# Antibody substitutions against a 4Fe-4S ferredoxin

The starting design is an antibody Fv that sits against a Desulfurococcaceae 4Fe-4S ferredoxin with both its heavy and light chains. All structures and outcomes here are computed predictions, untested by experiment.

Target: MYILPRLIDVNAKASILREAKRILVAGRCVESEHREILEEVAGKGGYVVLTACPEAEHVNMLGFKLAGILARGSYEEVAVLTVDGSLHCTQLHWMLEEVCKISGKCPARRHIVIYKGKPREISVEAVKASRFLYRVDKLLGSSGGAPVD

Starting design: VH: EVQLQESGPSLVKPSQTLSLTCSVTGDSDTGDSLSWIRKFPGNKLEYMGYISSKGDTYYHPSLKSRISITRDTSKNQYYLQLNSVTTEDTATYYCARWYYGYWGQGTSVTVSS VL: DIVLTQSPATLSVTPGDSVSLSCRASQSVVNLLHWYQQKSHESPRLLIKYASALLSGIPSRFSGSGSGTDFTLSINSVETEDFGMYFCQQLNEEPSTFGGGTKLEIK

This is the structural model for those sequences.
């Protein structure tokens, strides 16, 4: 049984959300595999944590729900935390960016990935570039072919 | 460590206004949300309302006509005002950030002539 | 308002017994339910978040289960320090509400 509430299941007007200052959307694999990192990130930032799994839940519905939550409350920050390189969870970073584009209420946002066992901040620009393989290919060429790994 | 402490009068006369203060210390981030809860004789807990980090308020519908929750972010203090009190408002009053599990020690208020 | 009904109102037990306290919601609260302990002259102490997430520093003899409308707080092998009041709180809908409490007392 999962311990944290699911983004897709919560009431967009839930009292715990409307009283929250910051919301963290975590990939469900983070809850199961990287619990210590999740607790450290969420505890330091004072986040209410919601889990999401794009493998089991349609990312369009997750995005619509998140937009509804943002419309129904006042938040200073929304963050996404995933395991870097996850085939499905990278969508959560793109989802947050898309929700911010179409929403009139986009708070400050953070993108955090777990890479080699540590939480790492990544820029909005990196999230946006990752949607465009040509742009990534040109960036790797410009860096002289430095290994990504 | 975040600490919450309620203060105010322990005795208020009927029809007067109850005014309480919640002082928050140890908070690295001032202006977070805060809730007020009261516990009646007989151990019944009632959520009264909150003020959000952006200053928006929510009040329990049964109290909406009499309650005001405000704050002073420069002092990291939060205020409860309950107008036109009756003996039924006798309770222990708490401020809390219940989602973090932080509660004040509570302050006992008796409404009596 | 979501009504939380706690049962039983009082549990009289001997230290070492295992107990279960019930909290039933009038409509689904998903898993947005917290459990508190309150001893005489003290503030409520948060034991469990989200129906089953035990807070750091809370003894492992405490556990929570349930989702939707039916929730249980369990104490495996009650210790003398566990006697007091236990409350559930739902955080799924405004206004947030509390159960009436269960008093755990020595037999």
């Amino acid at each position: 049984m999962y311990i944290l509430p699911r983004l897709i299941d919560v009431n967009a007007k839930a009292s715990i959300l409307r009283e929250a200052k910051r919301i963290l959307v975590a990939g469900r694999c983070v809850e199961s595999e990287h619990r210590e990192i999740l607790e450290e990130v969420a505890g330091k930032g004072g986040y209410v944590v919601l889990t999401a799994c794009p493998e089991a839940e349609h990312v369009n519905m997750l995005g619509f729900k998140l937009a509804g939550i943002l419309a129904r409350g006042s938040y200073e920050e929304v963050a996404v935390l995933t395991v870097d390189g996850s085939l499905h969870c990278t969508q959560l970073h793109w989802m947050l960016e898309e929700v911010c584009k179409i929403s009139g209420k986009c708070p400050a946002r953070r993108h955090i990935v777990i890479y080699k066992g540590k939480p790492r901040e990544i820029s909005v620009e990196a999230v946006k570039a990752s949607r465009f393989l040509y742009r990534v290919d040109k960036l790797l060429g410009s860096s002289g072919g430095a290994p990504v790994d | 460590e975040v600490q919450l402490q309620e203060s105010g009068p322990s005795l208020v006369k009927p029809s007067q206004t109850l005014s309480l203060t919640c002082s928050v210390t140890g908070d690295s981030d001032t202006g977070d949300s805060l809730s007020w809860i009261r516990k009646f004789p007989g151990n019944k807990l009632e959520y009264m309302g909150y003020i959000s980090s952006k200053g928006d308020t929510y009040y329990h519908p049964s109290l909406k006509s009499r309650i005001s929750i405000t704050r002073d972010t420069s002092k990291n203090q939060y205020y409860l005002q309950l107008n036109s009190v009756t003996t039924e408002d006798t309770a222990t009053y708490y401020c809390a950030r219940w989602y973090y599990g932080y509660w004040g020690q509570g302050t006992s208020v008796t409404v009596s002539s | 308002d979501i009504v939380l009904t706690q049962s039983p109102a009082t549990l009289s037990v001997t230290p070492g017994d295992s107990v279960s306290l019930s909290c039933r919601a009038s409509q689904s609260v998903v898993n947005l339910l917290h459990w508190y302990q309150q001893k005489s002259h003290e503030s409520p102490r948060l034991l469990i978040k989200y129906a089953s997430a035990l807070l750091s520093g809370i003894p492992s003899r405490f556990s929570g289960s349930g989702s939707g409308t039916d929730f249980t707080l369990s104490i495996n092998s009650v210790e003398t320090e566990d006697f007091g009041m236990y409350f559930c709180q739902q955080l799924n809908e405004e206004p947030s509400t509390f159960g009436g409490g269960t008093k755990l007392e020595i037999k």

Numbering is sequential along each chain. The heavy chain surrounds target E19 and reaches the loops around target Y47 and S74. The light chain covers target I3 to P5, N11 and the helix carrying S15 and I16.

## Heavy Y to M at position 50, light L to D at position 91

Heavy Y50 rests against target R18 and E19, while light L91 touches target I16 and bonds to the helix through its backbone. This pair of substitutions seems very unfavorable to predicted binding. The candidate has no reliable pose, perhaps because light D91 brings negative charge near target I16 and E19.

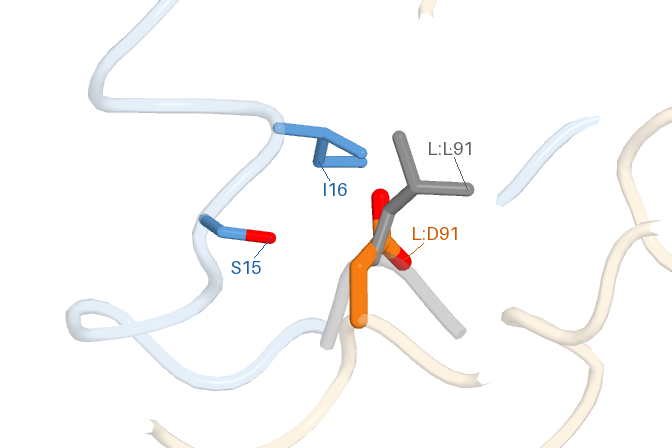
Light L to D at position 91 beside target S15 and I16, with the old side chain gray, the new one orange and target residues blue. Each close-up shows one of several predicted models, with close polar atoms joined by dashes; a bond that most other predictions lack is treated as absent in the text.

## Heavy W to I at position 98, light S to P at position 96

Heavy W98 hydrogen-bonds to target E19, and light S96 grazes target S15. Relative to the starting design, this candidate is predicted to bind far worse. Light P96 leans on target S15, and heavy I98 bonds to E19 only through its backbone. Heavy Y47 loses its E19 bond and heavy D29 its salt bridges, suggesting wider disruption.

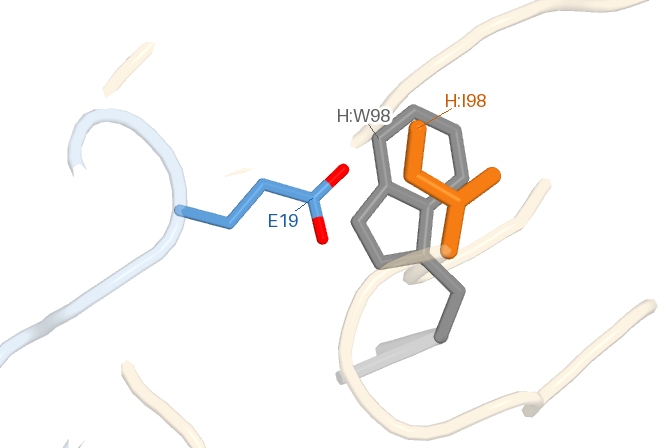
Heavy W to I at position 98 beside target E19.

## Heavy Y to Q at position 50, heavy S to T at position 53

Heavy Y50 covers target R18 and E19, and heavy S53 touches target K21. Introducing these substitutions sharply decreases predicted affinity. Heavy Q50 keeps only R18, heavy T53 makes glancing contacts, and heavy Y47 releases E19. The tyrosine ring may help enclose that glutamate.

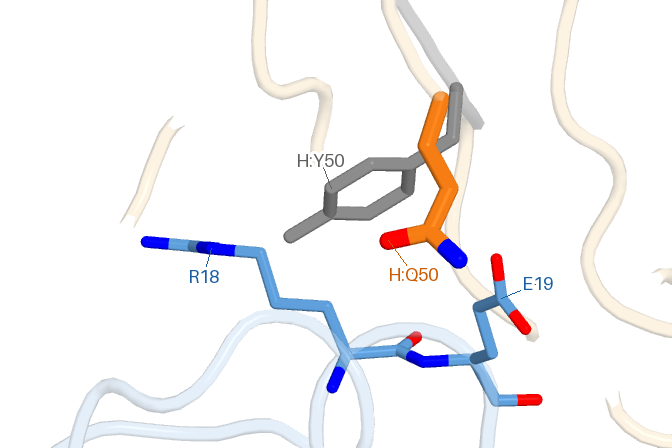
Heavy Y to Q at position 50 beside target R18 and E19.

## Heavy S to G at position 35, heavy Y to R at position 99

Heavy S35 hydrogen-bonds to target E19. Heavy Y99 lies against target I16, Y47 and V48, bonding to the Y47 backbone. If both are replaced, binding is expected to go down. Heavy G35 has no lasting contact, and heavy R99 loses the backbone bond. Its charge may suit this largely nonpolar patch poorly.

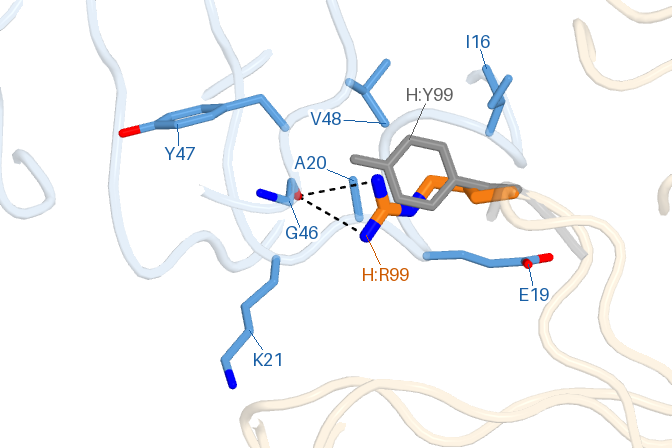
Heavy Y to R at position 99 near target I16, A20, Y47 and V48.

## Heavy W to F at position 98, light L to Q at position 91

Heavy W98 bonds to target E19, and light L91 sits on target S15 and I16. Under these substitutions, predicted affinity moves upward, making this the best design so far. Heavy F98 and S35 now only brush E19, but light Q91 keeps the helix contacts and hydrogen-bonds to E19. That new bond may outweigh the losses.

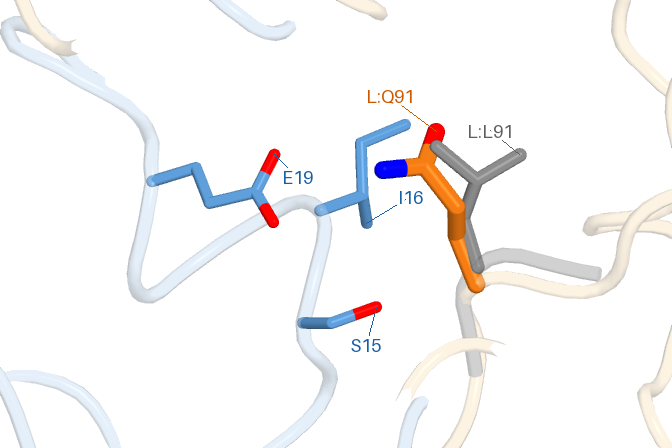
Light L to Q at position 91 beside target S15, I16 and E19.

## Light Q to T at position 91, light S to L at position 96

Light Q91 links target S15, I16 and E19, while light S96 skims S15. The candidate is a much weaker predicted hit than the best design so far. No dependable pose emerges. Threonine may be too short to reach E19, or leucine may crowd the helix.

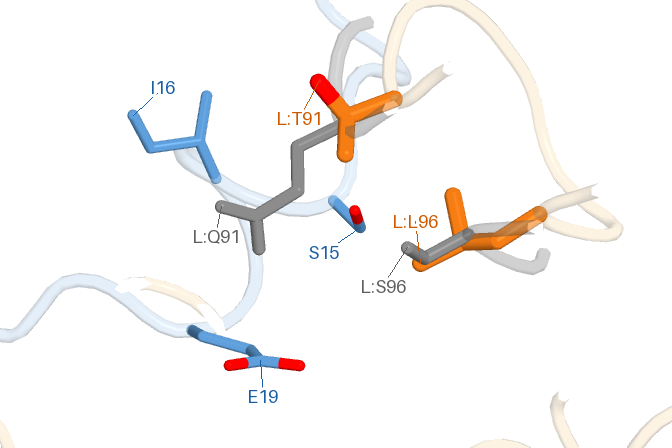
Light Q to T at position 91 and S to L at position 96 near target S15, I16 and E19.

## Heavy S to G at position 35, light Y to F at position 50

Heavy S35 grazes target E19, and light Y50 covers target L4, P5 and I16. These substitutions appear unfavorable to predicted binding. Light F50 keeps the same partners and heavy G35 loses only a faint contact, so the contacts leave the decline unexplained.

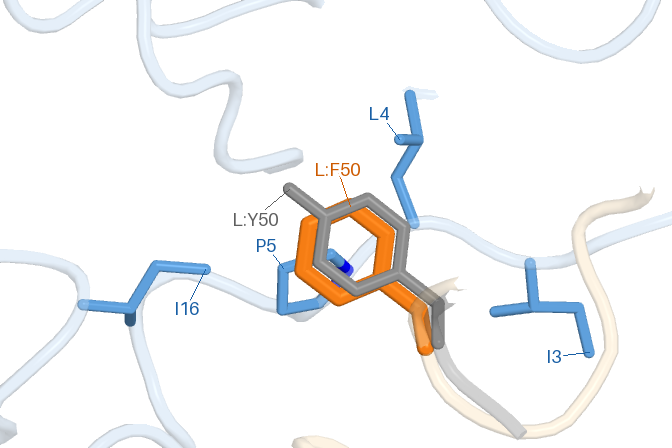
Light Y to F at position 50 beside target L4, P5 and I16.

## Heavy S to L at position 33, Y to W at position 50, K to R at position 54

Heavy S33 bonds to the target E19 backbone, heavy Y50 touches target R18 and E19, and heavy K54 meets target S74 to E76. Relative to the best design so far, predicted binding is worse. Heavy L33 presses on R18 and E19, W50 keeps only R18, and R54 bonds to S74. Added bulk may explain why heavy Y47 and D56 lose their hydrogen bonds.

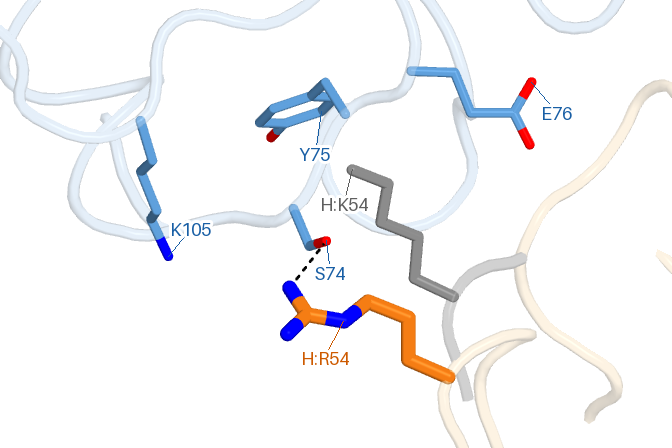
Heavy K to R at position 54 beside target S74, Y75 and E76.

## Heavy D to N at position 32, light N to Y at position 92

Heavy D32 brushes target K21, and light N92 hydrogen-bonds with target N11. Introducing this pair decreases modelled affinity. Heavy N32 stays peripheral, while light Y92 touches N11 without those bonds, a plausible source of the loss.

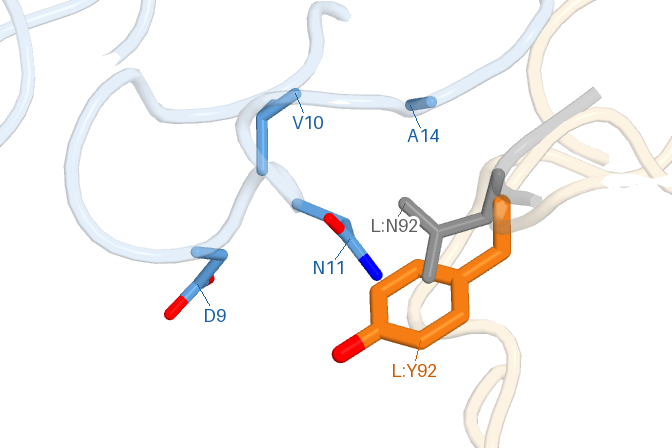
Light N to Y at position 92 beside target N11.

## Heavy Y to R at position 99, light N to S at position 92

Heavy Y99 contacts target Y47 and V48, and light N92 bonds with target N11. With both replaced, binding is expected to fall steeply. Heavy R99 shifts to bond with the target G46 backbone, and light S92 only grazes N11. Weakening two separate anchors probably compounds the cost.

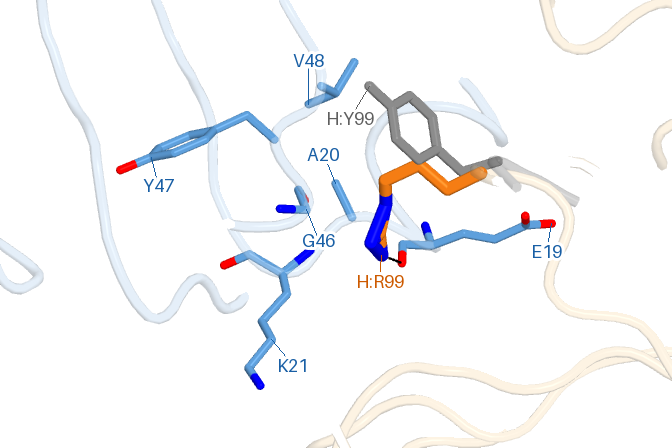
Heavy Y to R at position 99 beside target G46, Y47 and V48.

## Heavy G to N at position 31, light A to M at position 53

Heavy G31 has no steady contact, and light A53 touches target I3. Under these substitutions, predicted affinity rises, and the candidate becomes the best design so far. Heavy N31 brushes target K21 and E76, while light M53 lies against target Y2. Methionine's longer nonpolar side chain may suit that ring.

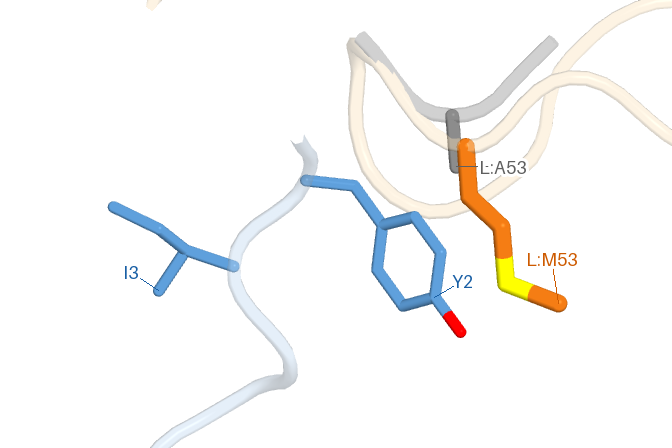
Light A to M at position 53 beside target Y2 and I3.

## Heavy S to H at position 53, heavy Y to H at position 99, light E to D at position 94

Heavy S53 touches target K21, heavy Y99 spans target G46 to V48, and light E94 forms a salt bridge with target R18. The candidate is a comparable predicted hit to the best design so far and is set aside. Heavy H99 keeps the target Y47 backbone bond. Light D94 loses the bridge and nears the like-charged target E19, perhaps offset by heavy H53 bonding to the target S74 backbone.

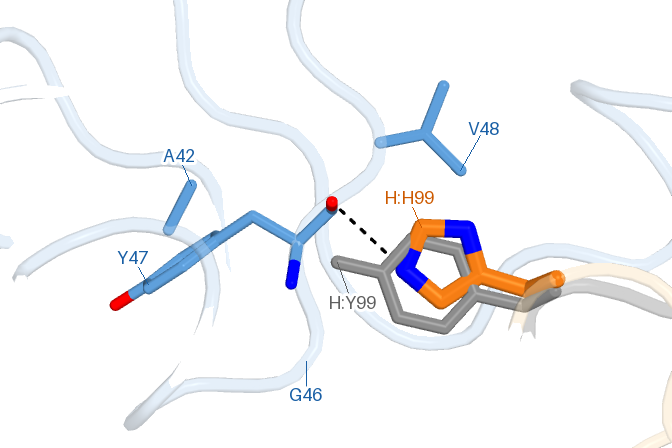
Heavy Y to H at position 99 beside target Y47 and V48.

## Heavy Y to I at position 99, light E to T at position 94

Heavy Y99 bonds to the target Y47 backbone, and light E94 pairs with target R18. These substitutions seem inconsequential for predicted binding and are not kept. Heavy I99 settles against target I16, E19 and A20, and light T94 bonds to the target K13 backbone. The new contacts apparently compensate for the old.

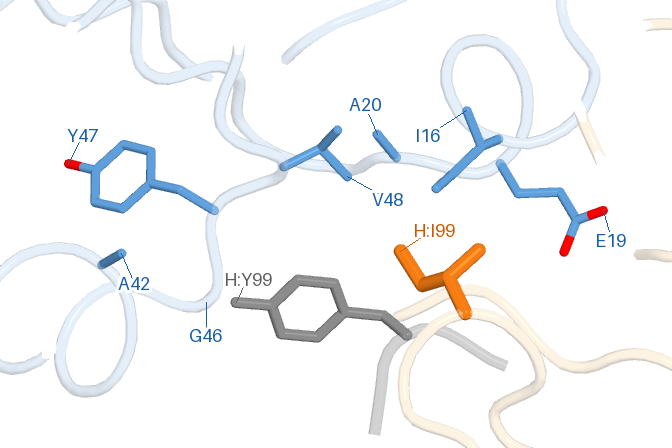
Heavy Y to I at position 99 near target I16, E19 and A20.

## Heavy S to W at position 53, light Q to N at position 91

Heavy S53 meets target K21, and light Q91 holds target S15, I16 and E19. This candidate is predicted to bind about as well as the best design so far, which stays. Light N91 keeps the helix contacts but misses E19. Heavy W53 spreads onto target S74 to E76, possibly making up the difference.

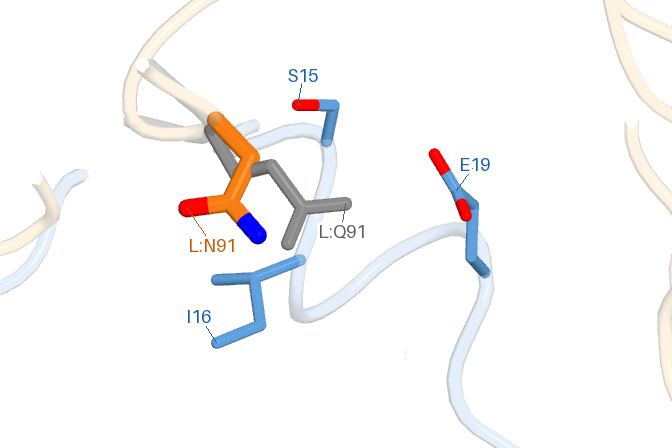
Light Q to N at position 91 beside target S15, I16 and E19.

## Heavy S to K at position 35, light Y to I at position 50, light E to Y at position 93

Heavy S35 grazes target E19, light Y50 covers target L4, P5 and I16, and light E93 skims target N11. Introducing all three increases predicted affinity, giving a new best design so far. Heavy K35 forms a salt bridge with E19, light I50 meets target Y2, L4 and P5, and light Y93 rests on N11. Heavy D29 loses its salt bridges. Pairing the enclosed glutamate's charge probably helps, though no candidate isolates it.

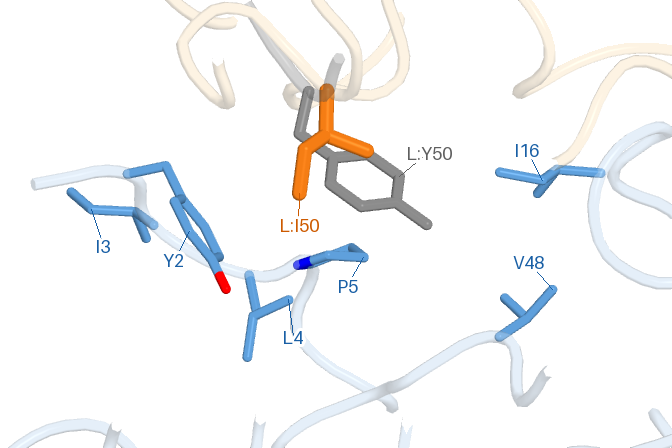
Light Y to I at position 50 beside target Y2, L4 and P5.

## Heavy K to R at position 54, heavy F to L at position 98

Heavy K54 touches target E76, and heavy F98 touches target E19. With these substitutions, binding is expected to stay flat, so neither is carried forward. Heavy R54 gains a salt bridge with E76 while heavy L98 withdraws from E19, and the effects may cancel.

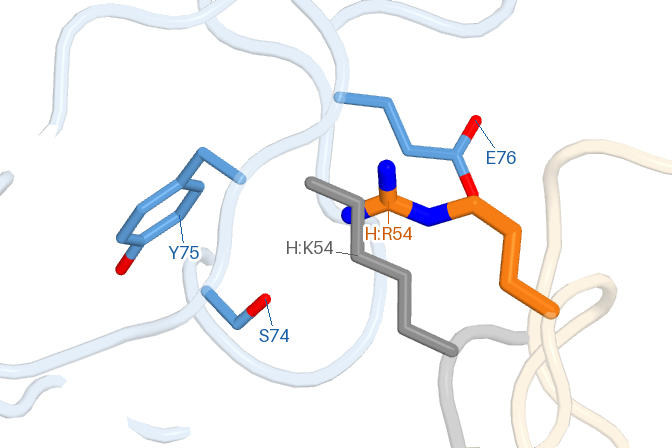
Heavy K to R at position 54 beside target E76.

## The final design

The best overall design carries heavy N31, K35 and F98 with light I50, M53, Q91 and Y93. It is predicted to bind far better than the start, with a confidently modelled interface.

Final design: VH: EVQLQESGPSLVKPSQTLSLTCSVTGDSDTNDSLKWIRKFPGNKLEYMGYISSKGDTYYHPSLKSRISITRDTSKNQYYLQLNSVTTEDTATYYCARFYYGYWGQGTSVTVSS VL: DIVLTQSPATLSVTPGDSVSLSCRASQSVVNLLHWYQQKSHESPRLLIKIASMLLSGIPSRFSGSGSGTDFTLSINSVETEDFGMYFCQQQNYEPSTFGGGTKLEIK

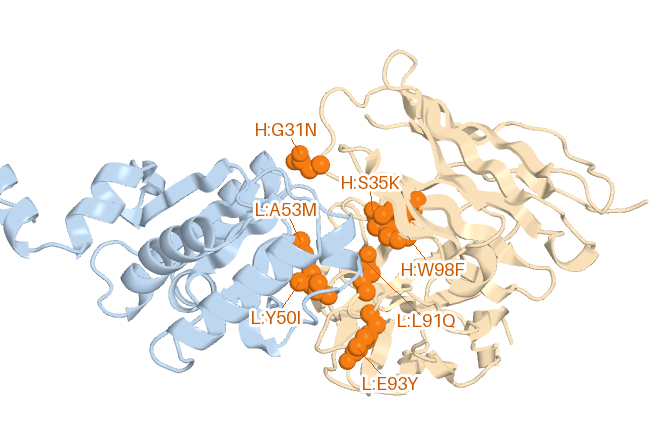
The final complex, with the target pale blue, the binder pale orange and changed side chains as orange spheres.

## What this target wants

The predictions favor surrounding target E19 with a positive charge at heavy 35, hydrogen-bond donors at heavy 33, heavy 47 and light 91, and tyrosine at heavy 50. They also favor nonpolar side chains at light 50 and 53 against target Y2 to P5, and asparagine at light 92 for target N11. Heavy 99 accepts tyrosine, histidine or isoleucine, and the light 94 salt bridge appears replaceable.

Substitutions to avoid include arginine at heavy 99, glycine at heavy 35, aspartate or threonine at light 91, and replacements for heavy Y50, light N92 or light S96. Each was tried alongside other changes, so these preferences remain inferences.